# Mutating a nanobody against a RidA family protein

The target, a bacterial RidA family protein: MINRISTPFSYSSAVVAGDSVFLGLHRGFGQSFTEQIHNTFSHLKETLNQLDIPLGNVVKVNVYLKHIKDLPEMEQVFFEYFEKDKFPARMTSTTDFFDSDCLLMIDGIAYKGLN

The starting nanobody, numbered sequentially along its chain: QVQLVESGGGLVQPGGSLRLSCAASGFKDVFKSNSTSGWFRQAPGQGLEAVAAISGSGGSTYYADSVKGRFTISRDNSKNTLYLQMNSLRAEDTAVYYCAASEIPGSTNAKYYAYWGQGTLVTVSS

Modelled complex:
């Protein structure tokens, strides 16, 4: 069974396929990296809440950074959102964004199943 | 295709309140989807200014510094409608207000908003 959180655009914000949830791009409002990363997690939590999935069920993330200098702050913020022994698998890279004010995006995979 | 129609503008005295509405059609749940929706305004002789924006789930918002504490963006997904509650209005708030939606979450740049209403005039004067 495949379900989608659809958009009026050429992508879904999330796709549920069986017990796996494939998350599209997530990005929050803000002028600074600090504002954007915390609001990105708020956006991600909101998407997951529509599916009744806690943030702790995210098993994989990709973090896309505009500037590598923001990596240390990104890493510190992850300690705020995930338990020390339950971090998702993660790859972090740098890239340009179509929106020049964008400093980061996050996508990933969540698992709906119980422990 | 998505269509947006604003309503609720008008003449109000300084310190008054107005509630703007933006009805969407052409796609189910325009404001619930993982897009960003918001309100822009254009005062006479000025460019467009982002006033407020809200994420598809409604829990993440943006407000311009000039309206923080006075304006509240919200939505009703059952009616496919976006709202802007404007309190403590000032003469500087006089503008045409536009409802808009973007495929890019977290954007307040009008360049990246794909769907636009025709605007509703708000005049704040004595």
């Amino acid at each position: 069974m495949i379900n989608r959180i659809s958009t009026p655009f050429s992508y879904s914000s999330a796709v549920v396929a069986g017990d796996s949830v494939f998350l599209g791009l997530h990005r929050g409002f803000g002028q600074s990296f600090t504002e954007q990363i915390h609001n990105t997690f708020s956006h991600l939590k909101e998407t997951l809440n529509q599916l009744d999935i806690p943030l702790g069920n995210v098993v994989k993330v990709n973090v896309y950074l505009k500037h590598i200098k923001d990596l240390p702050e990104m890493e510190q913020v992850f300690f705020e959102y995930f338990e020390k022994d339950k971090f998702p698998a993660r790859m972090t890279s740098t890239t340009d964004f179509f929106d020049s004010d964008c400093l980061l995006m996050i996508d990933g995979i969540a698992y709906k199943g119980l422990n | 295709q998505v269509q947006l129609v604003e309503s609720g503008g008008g003449l109000v005295q300084p310190g008054g309140s107005l509630r703007l509405s933006c009805a969407a059609s052409g796609f189910k749940d325009v404001f619930k989807s993982n897009s960003t929706s918001g309100w822009f305004r254009q005062a006479p002789g000025q460019g467009l200014e982002a006033v407020a924006a809200i994420s598809g789930s409604g829990g993440s918002t943006y407000y311009a510094d000039s309206v923080k504490g006075r304006f509240t963006i919200s939505r009703d997904n059952s009616k496919n409608t976006l709202y802007l509650q404007m309190n403590s209005l000032r003469a500087e708030d006089t503008a045409v207000y536009y409802c808009a939606a973007s495929e890019i979450p977290g954007s307040t740049n009008a360049k990246y908003y794909a769907y636009w209403g025709q605007g509703t005039l708000v005049t704040v004067s004595s």

All structures and binding effects described here were predicted by computation, not measured in a laboratory.

## 1. Position 58

The first candidate put lysine in place of Gly58, a residue in the binder's CDR2 loop that grazed target Glu46. For this binder, the mutation was predicted to hinder binding severely. No reliable bound structure emerged, so the cause was uncertain, though the loop may need glycine's small size or flexibility. The starting design remained the current lead.

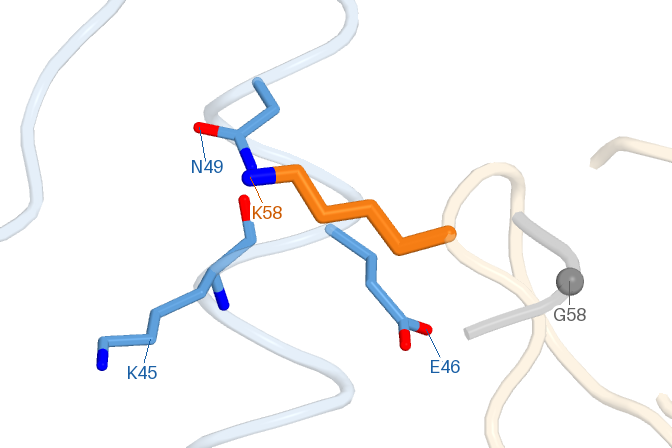
Lysine (new side chain, orange) in place of Gly58 (old, gray), laid onto the earlier design's pose beside target Lys45, Glu46 and Asn49 (blue). Here and below, any dashes link polar atoms that lie close in one sampled model; the discussion ignores those that don't recur across predictions.

## 2. Positions 105 and 107

In CDR3, this candidate had valine in place of Pro105 and histidine in place of Ser107. The proline had rested against target Leu25 and His43, and the serine had hydrogen-bonded to target Asp99. Versus the current lead, it was predicted to be much the weaker binder. Its placement on the target was unresolved, and neither mutation could be blamed separately.

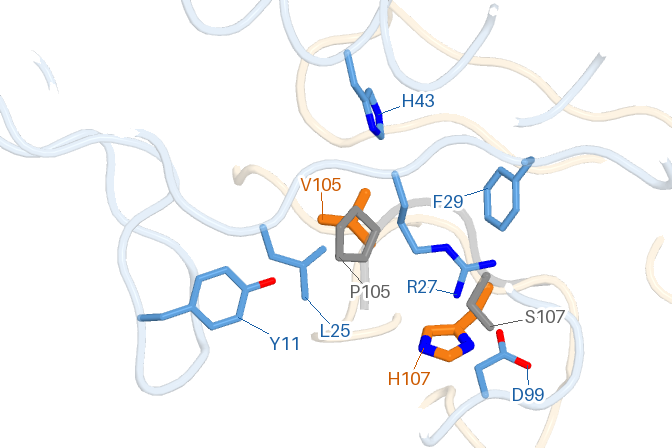
Valine in place of Pro105 and histidine in place of Ser107, with target Leu25, His43 and Asp99.

## 3. Positions 59 and 61

Next came asparagine in place of Gly59 and glutamate in place of Thr61. The old residues had only brushed target Glu46 and Phe29, respectively. Predicted affinity went down. With no trustworthy model of the complex, contacts could not explain why.

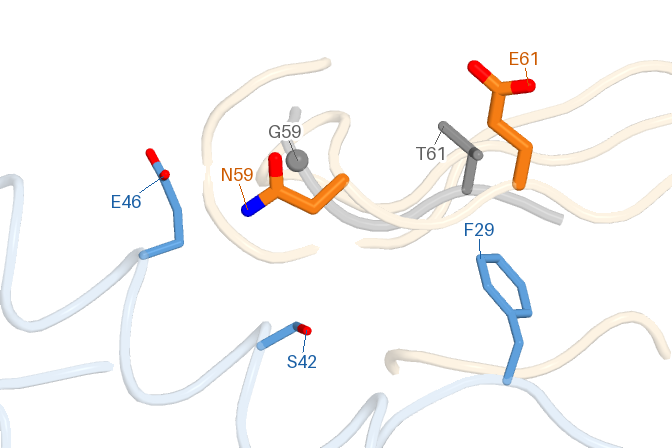
Asparagine in place of Gly59 and glutamate in place of Thr61, with target Phe29, Ser42 and Glu46.

## 4. Positions 60 and 105

Glycine in place of Ser60 was paired with lysine in place of Pro105. The serine had touched target Phe29 and bonded through its backbone to target Glu46, while the proline had met target Leu25 and His43. Computed affinity was lower than the current lead's. No dependable pose was found. A charge at a partly nonpolar site could have been responsible, as could a looser CDR2.

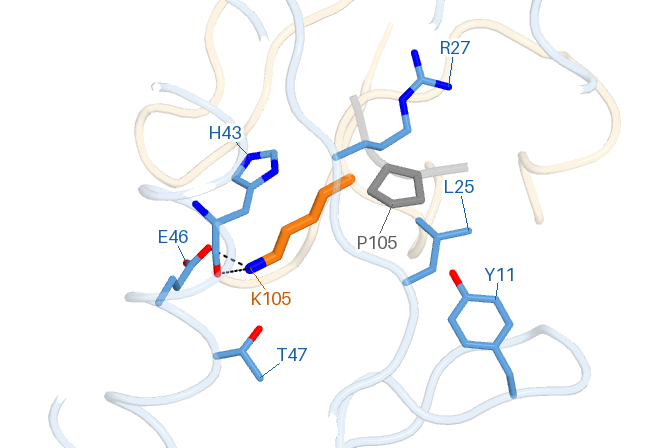
Lysine in place of Pro105, with target Leu25, Arg27 and His43.

## 5. Position 57

This candidate carried phenylalanine in place of Ser57, a CDR2 residue that had touched and hydrogen-bonded to target Glu46. For this binder, the mutation was predicted to help binding, and the candidate became the current lead.

The ring lay against target Ile5, Glu46 and Gln50, while the residue's backbone bonded to Glu46. Elsewhere, binder Gly58 and Pro105 gained backbone hydrogen bonds to target Glu46 and Arg27, respectively. Binder Ile104 reached target Asp99, although binder Ser60 eased away from target Phe29. The ring probably helped by covering surface that serine was too small to reach.

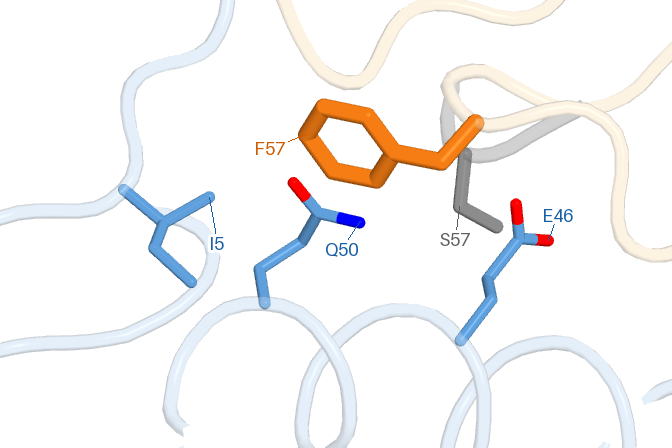
Phenylalanine in place of Ser57, with target Ile5, Glu46 and Gln50.

## 6. Positions 33 and 114

Here the mutations were glycine in place of Ser33, which had leaned on target Thr7 from CDR1, and aspartate in place of Ala114, which had no stable target contact. Versus the current lead, this was predicted to be about as good a binder, and it was not kept. Gly33 only skimmed target Ser6, Asp114 found no steady partner, and binder Asn109 gained a hydrogen bond to target Asp101. The lost packing was apparently minor or compensated.

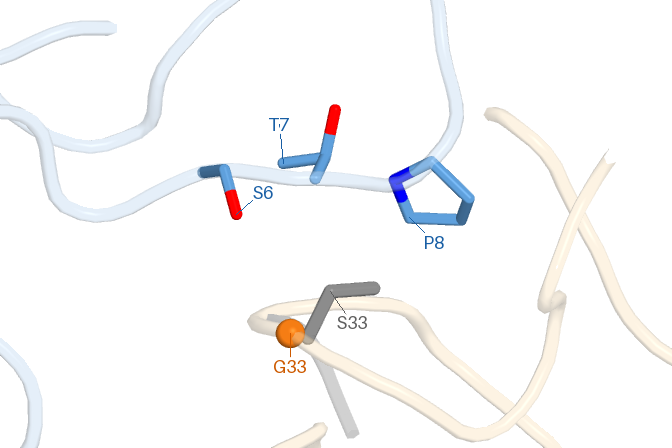
Glycine in place of Ser33, with target Ser6, Thr7 and Pro8.

## 7. Position 34

Glycine in place of Asn34 removed a CDR1 side chain that had sat against target Ser13 and hydrogen-bonded to target Ser13, His43 and Thr47. Predicted affinity went down.

Only the residue's backbone bond to target Ser6 survived. Binder Gly58 and Pro105 also lost their backbone bonds to the target, while binder Val30 and Ser60 gained packing on target Pro8 and Phe29. The asparagine's amide, both a donor and an acceptor, probably tied the binder to a target strand and helix at once.

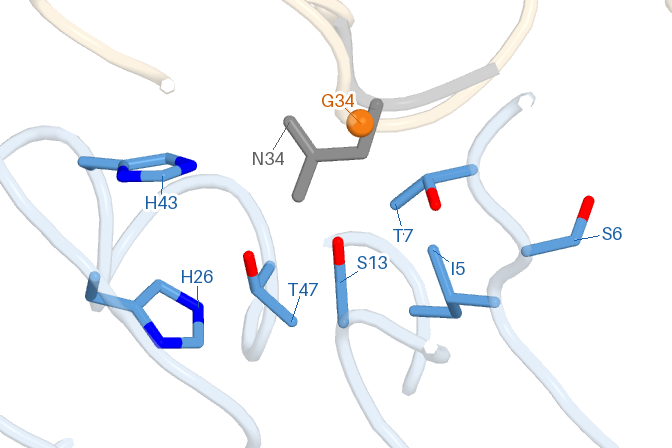
Glycine in place of Asn34, with target Ser6, Ser13, His43 and Thr47.

## 8. Positions 29 and 59

This candidate combined asparagine in place of Asp29, which had no lasting target contact, with serine in place of Gly59, whose backbone had bonded to target Glu46. Its modelled affinity was higher than the current lead's, so both mutations were carried forward.

Ser59 kept the backbone bond and added a side-chain hydrogen bond and packing with Glu46, which also gained a bond from the backbone of binder Gly56. Binder Asn29 remained unengaged. A small hydroxyl suits a carboxylate, making serine the plausible contributor, but neither mutation was tested alone.

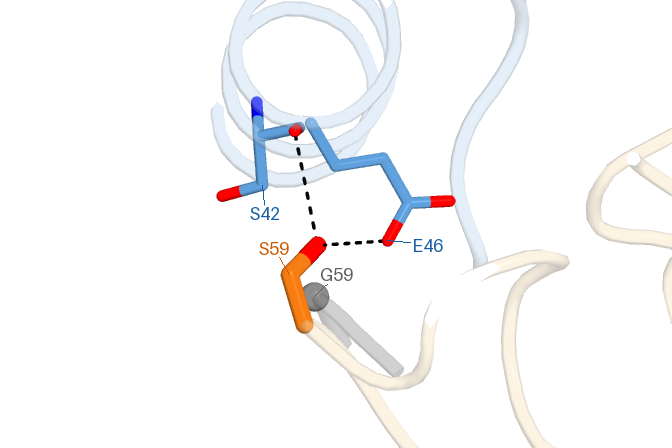
Serine in place of Gly59, with target Ser42 and Glu46.

## 9. Position 60

Tyrosine in place of Ser60 enlarged a residue that by then made only glancing contact with target Phe29 and Asn39. For this binder, the mutation was predicted to hinder binding greatly.

The ring pressed against target Phe29, Ser42 and His43. However, the hydrogen bonds from binder Asn34 to target His43 and from binder Gly56 to target Glu46 disappeared, as did packing between binder Ile104 and target Asp99. The added bulk seemed to displace better interactions than it supplied.

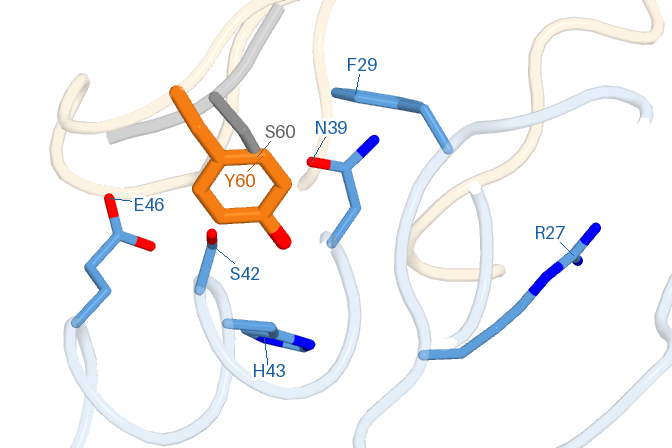
Tyrosine in place of Ser60, with target Phe29, Ser42 and His43.

## 10. Position 109

In CDR3, arginine was put in place of Asn109, which had scarcely reached target Asp101. Versus the current lead, this candidate was predicted to be the stronger binder, and it took over that role. Arg109 lay against Asp101 and formed a salt bridge with it. Length and positive charge probably turned a marginal contact into a useful one.

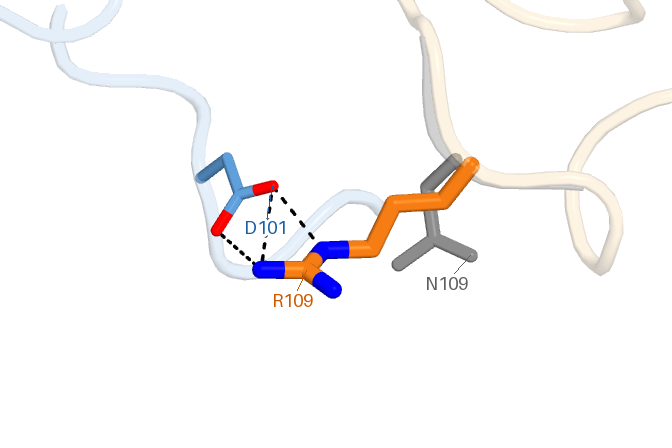
Arginine in place of Asn109, with target Asp101.

## 11. Positions 55 and 106

Arginine in place of Ser55 came with leucine in place of Gly106. The serine had hydrogen-bonded to target Glu46, and the glycine's backbone to target Arg27. Predicted affinity fell steeply. The binder could not be placed with confidence. Crowding at either small residue was a possible cause, even though arginine's charge complemented Glu46.

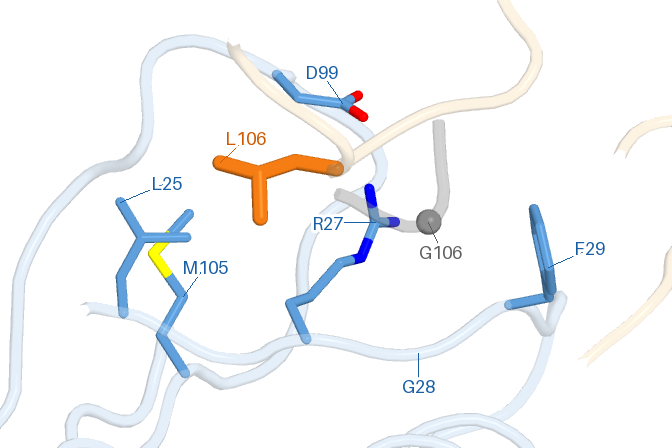
Leucine in place of Gly106, laid onto the earlier design's pose beside target Arg27, Gly28 and Phe29.

## 12. Positions 57 and 103

This candidate had serine in place of Phe57 and proline in place of Glu103. The phenylalanine had covered target Ile5, Glu46 and Gln50, and the glutamate had lain against target Phe9. Computed affinity was far lower than the current lead's.

Ser57 contacted only Glu46, and binder Asn34 lost its hold on target Ser13 and His43. Pro103 still met Phe9 and added a backbone bond to target Tyr11, while binder Arg109 gained a salt bridge to target Asp99. Given candidate 5, losing the ring was the likelier cause.

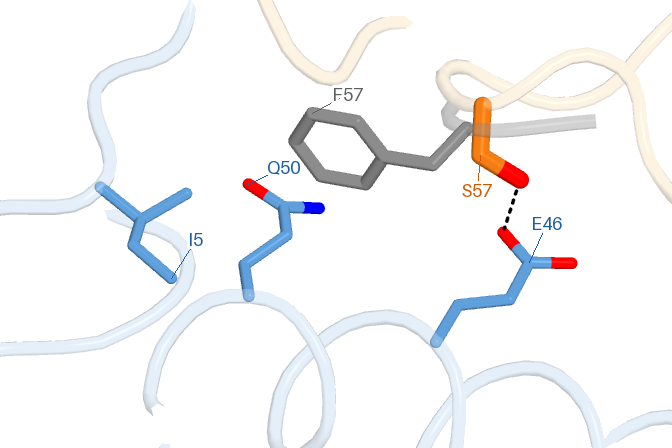
Serine in place of Phe57, with target Ile5, Glu46 and Gln50.

## 13. Position 34

Phenylalanine in place of Asn34 set a ring where an amide had bonded to target Ser13, His43 and Thr47. For this binder, the mutation was expected to hinder binding severely. No convincing complex was obtained. Like glycine, phenylalanine cannot make those side-chain hydrogen bonds, and its bulk may have added to the cost.

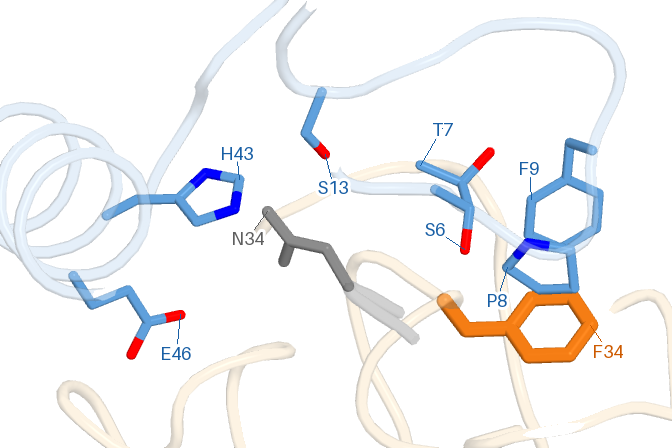
Phenylalanine in place of Asn34, laid onto the earlier design's pose beside target Ser6, Ser13 and His43.

## 14. Positions 55 and 106

Glutamate in place of Ser55 and methionine in place of Gly106 altered residues that had bonded to target Glu46 and Arg27, respectively. Versus the current lead, the candidate was modelled as a far weaker binder.

Glu55 touched target Phe29 but made no bond to Glu46. Met106 kept its backbone bond and spread over target Arg27, Gly28, Phe29 and His43. Binder Arg109 gained a bond to target Ser100, but binder Asn34 lost those to target Ser6 and Thr47, and binder Gly56 lost its bond to Glu46. Repulsion between the glutamates, methionine's bulk or both may have shifted the loops.

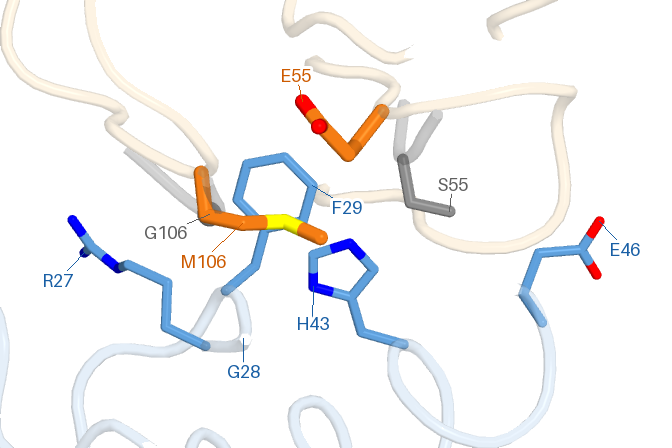
Methionine in place of Gly106 and glutamate in place of Ser55, with target Arg27, Phe29, His43 and Glu46.

## 15. Position 105

The sole mutation here was glutamine in place of Pro105, which had nestled against target Leu25, Arg27 and His43. Predicted affinity dropped sharply.

Glutamine retained contact with Leu25 and His43 and the backbone bond to Arg27, but no longer packed against that arginine. Binder Ser59 lost a bond to the backbone of target Ser42, and binder Ile104 left target Phe98. Proline's compact, rigid ring probably shaped CDR3 in a way that a flexible side chain could not.

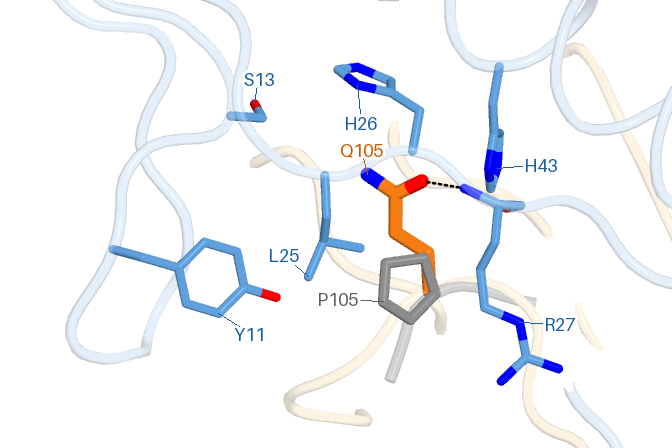
Glutamine in place of Pro105, with target Leu25, Arg27 and His43.

## 16. Positions 103 and 104

Proline in place of Glu103 was combined with phenylalanine in place of Ile104. The glutamate had touched target Phe9, and the isoleucine target Phe98 and Asp99. Computed affinity was higher than the current lead's, and both mutations were kept.

Pro103 stayed on Phe9 and made a backbone bond to target Tyr11. Phe104 met only Phe98, and binder Ser107 gained a hydrogen bond to target Arg27. Loop stiffening or aromatic packing could have explained the gain, but their shares could not be separated.

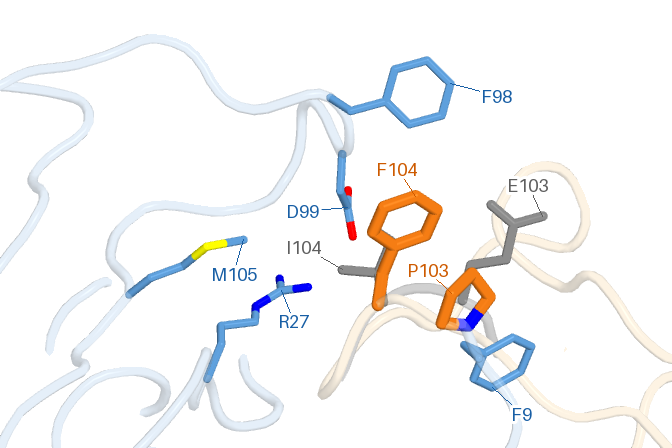
Proline in place of Glu103 and phenylalanine in place of Ile104, with target Phe9, Phe98 and Asp99.

## 17. Positions 55 and 103

This candidate put tyrosine in place of both Ser55 and Pro103. The serine had bonded to target Glu46, and the proline had engaged target Phe9 and Tyr11. For this binder, the pair was predicted to hinder binding greatly. The bound arrangement was uncertain, so crowding at position 55 and lost rigidity at 103 remained conjectures.

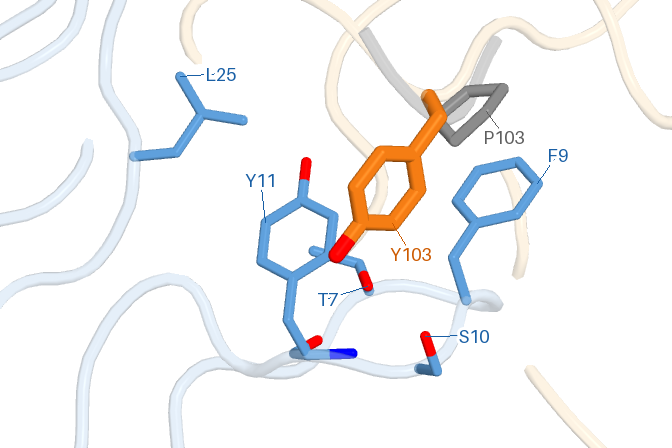
Tyrosine in place of Pro103, laid onto the earlier design's pose beside target Phe9 and Tyr11.

## 18. Position 105

Tyrosine in place of Pro105 brought an aromatic ring to the site lined by target Leu25, Arg27 and His43. Versus the current lead, this was predicted to be a much weaker binder.

Tyr105 kept the Arg27 and His43 contacts but lost Leu25. CDR1 also rearranged: binder Phe27 replaced Lys28 against target Pro8, binder Ser35 met target Phe9, and binder Asn34 lost its bonds to target Ser6 and Ser13. Like the other replacements here, this suggested a site suited to proline's size and shape.

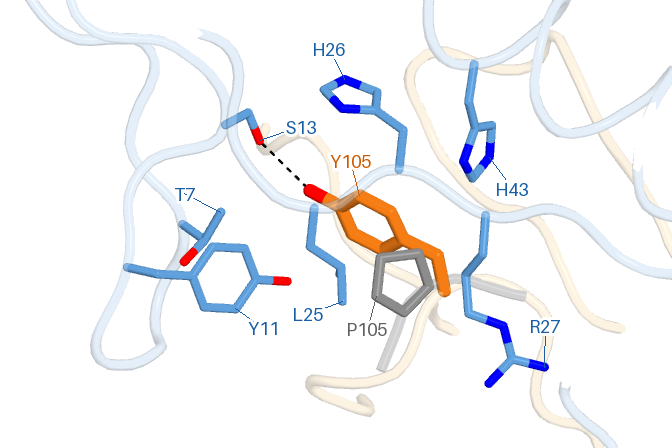
Tyrosine in place of Pro105, with target Leu25, Arg27 and His43.

## The final design and what the target wanted

Candidate 16 was the best overall and was predicted to bind far better than the starting nanobody. It had acquired Asn29, Phe57, Ser59, Pro103, Phe104 and Arg109.

Its sequence: QVQLVESGGGLVQPGGSLRLSCAASGFKNVFKSNSTSGWFRQAPGQGLEAVAAISGFGSSTYYADSVKGRFTISRDNSKNTLYLQMNSLRAEDTAVYYCAASPFPGSTRAKYYAYWGQGTLVTVSS

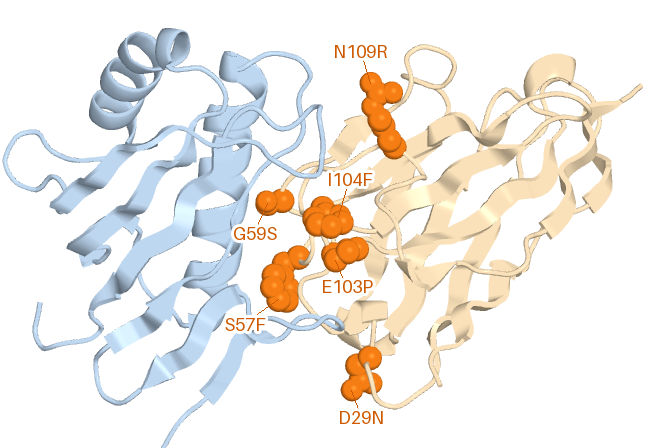
The whole final complex, with the target pale blue, the binder pale orange and the side chains that differ from the start as orange spheres.

In CDR1, the predictions favored asparagine at binder position 34, bonding to target Ser13, His43 and Thr47. In CDR2, they favored surrounding target Glu46 with backbone and hydroxyl donors from small residues: Ser55, Gly56, Gly58 and Ser59. Among these, an aromatic ring at 57 extended the interface to target Ile5 and Gln50.

In CDR3, they favored proline at 105, against target Leu25, Arg27 and His43, and a long, positive side chain at 109 for target Asp101. Binder Pro103 and Phe104 were favored as a pair, facing target Phe9 and Phe98.

The predictions argued against replacing binder Asn34, Phe57 or Pro105, and against large side chains at 58 and 60. Enlarging 55 and 106 also fared badly, though only paired mutations tested this. Overall, they favored added contacts that left the hydrogen bonds around binder Asn34 and target Glu46 intact.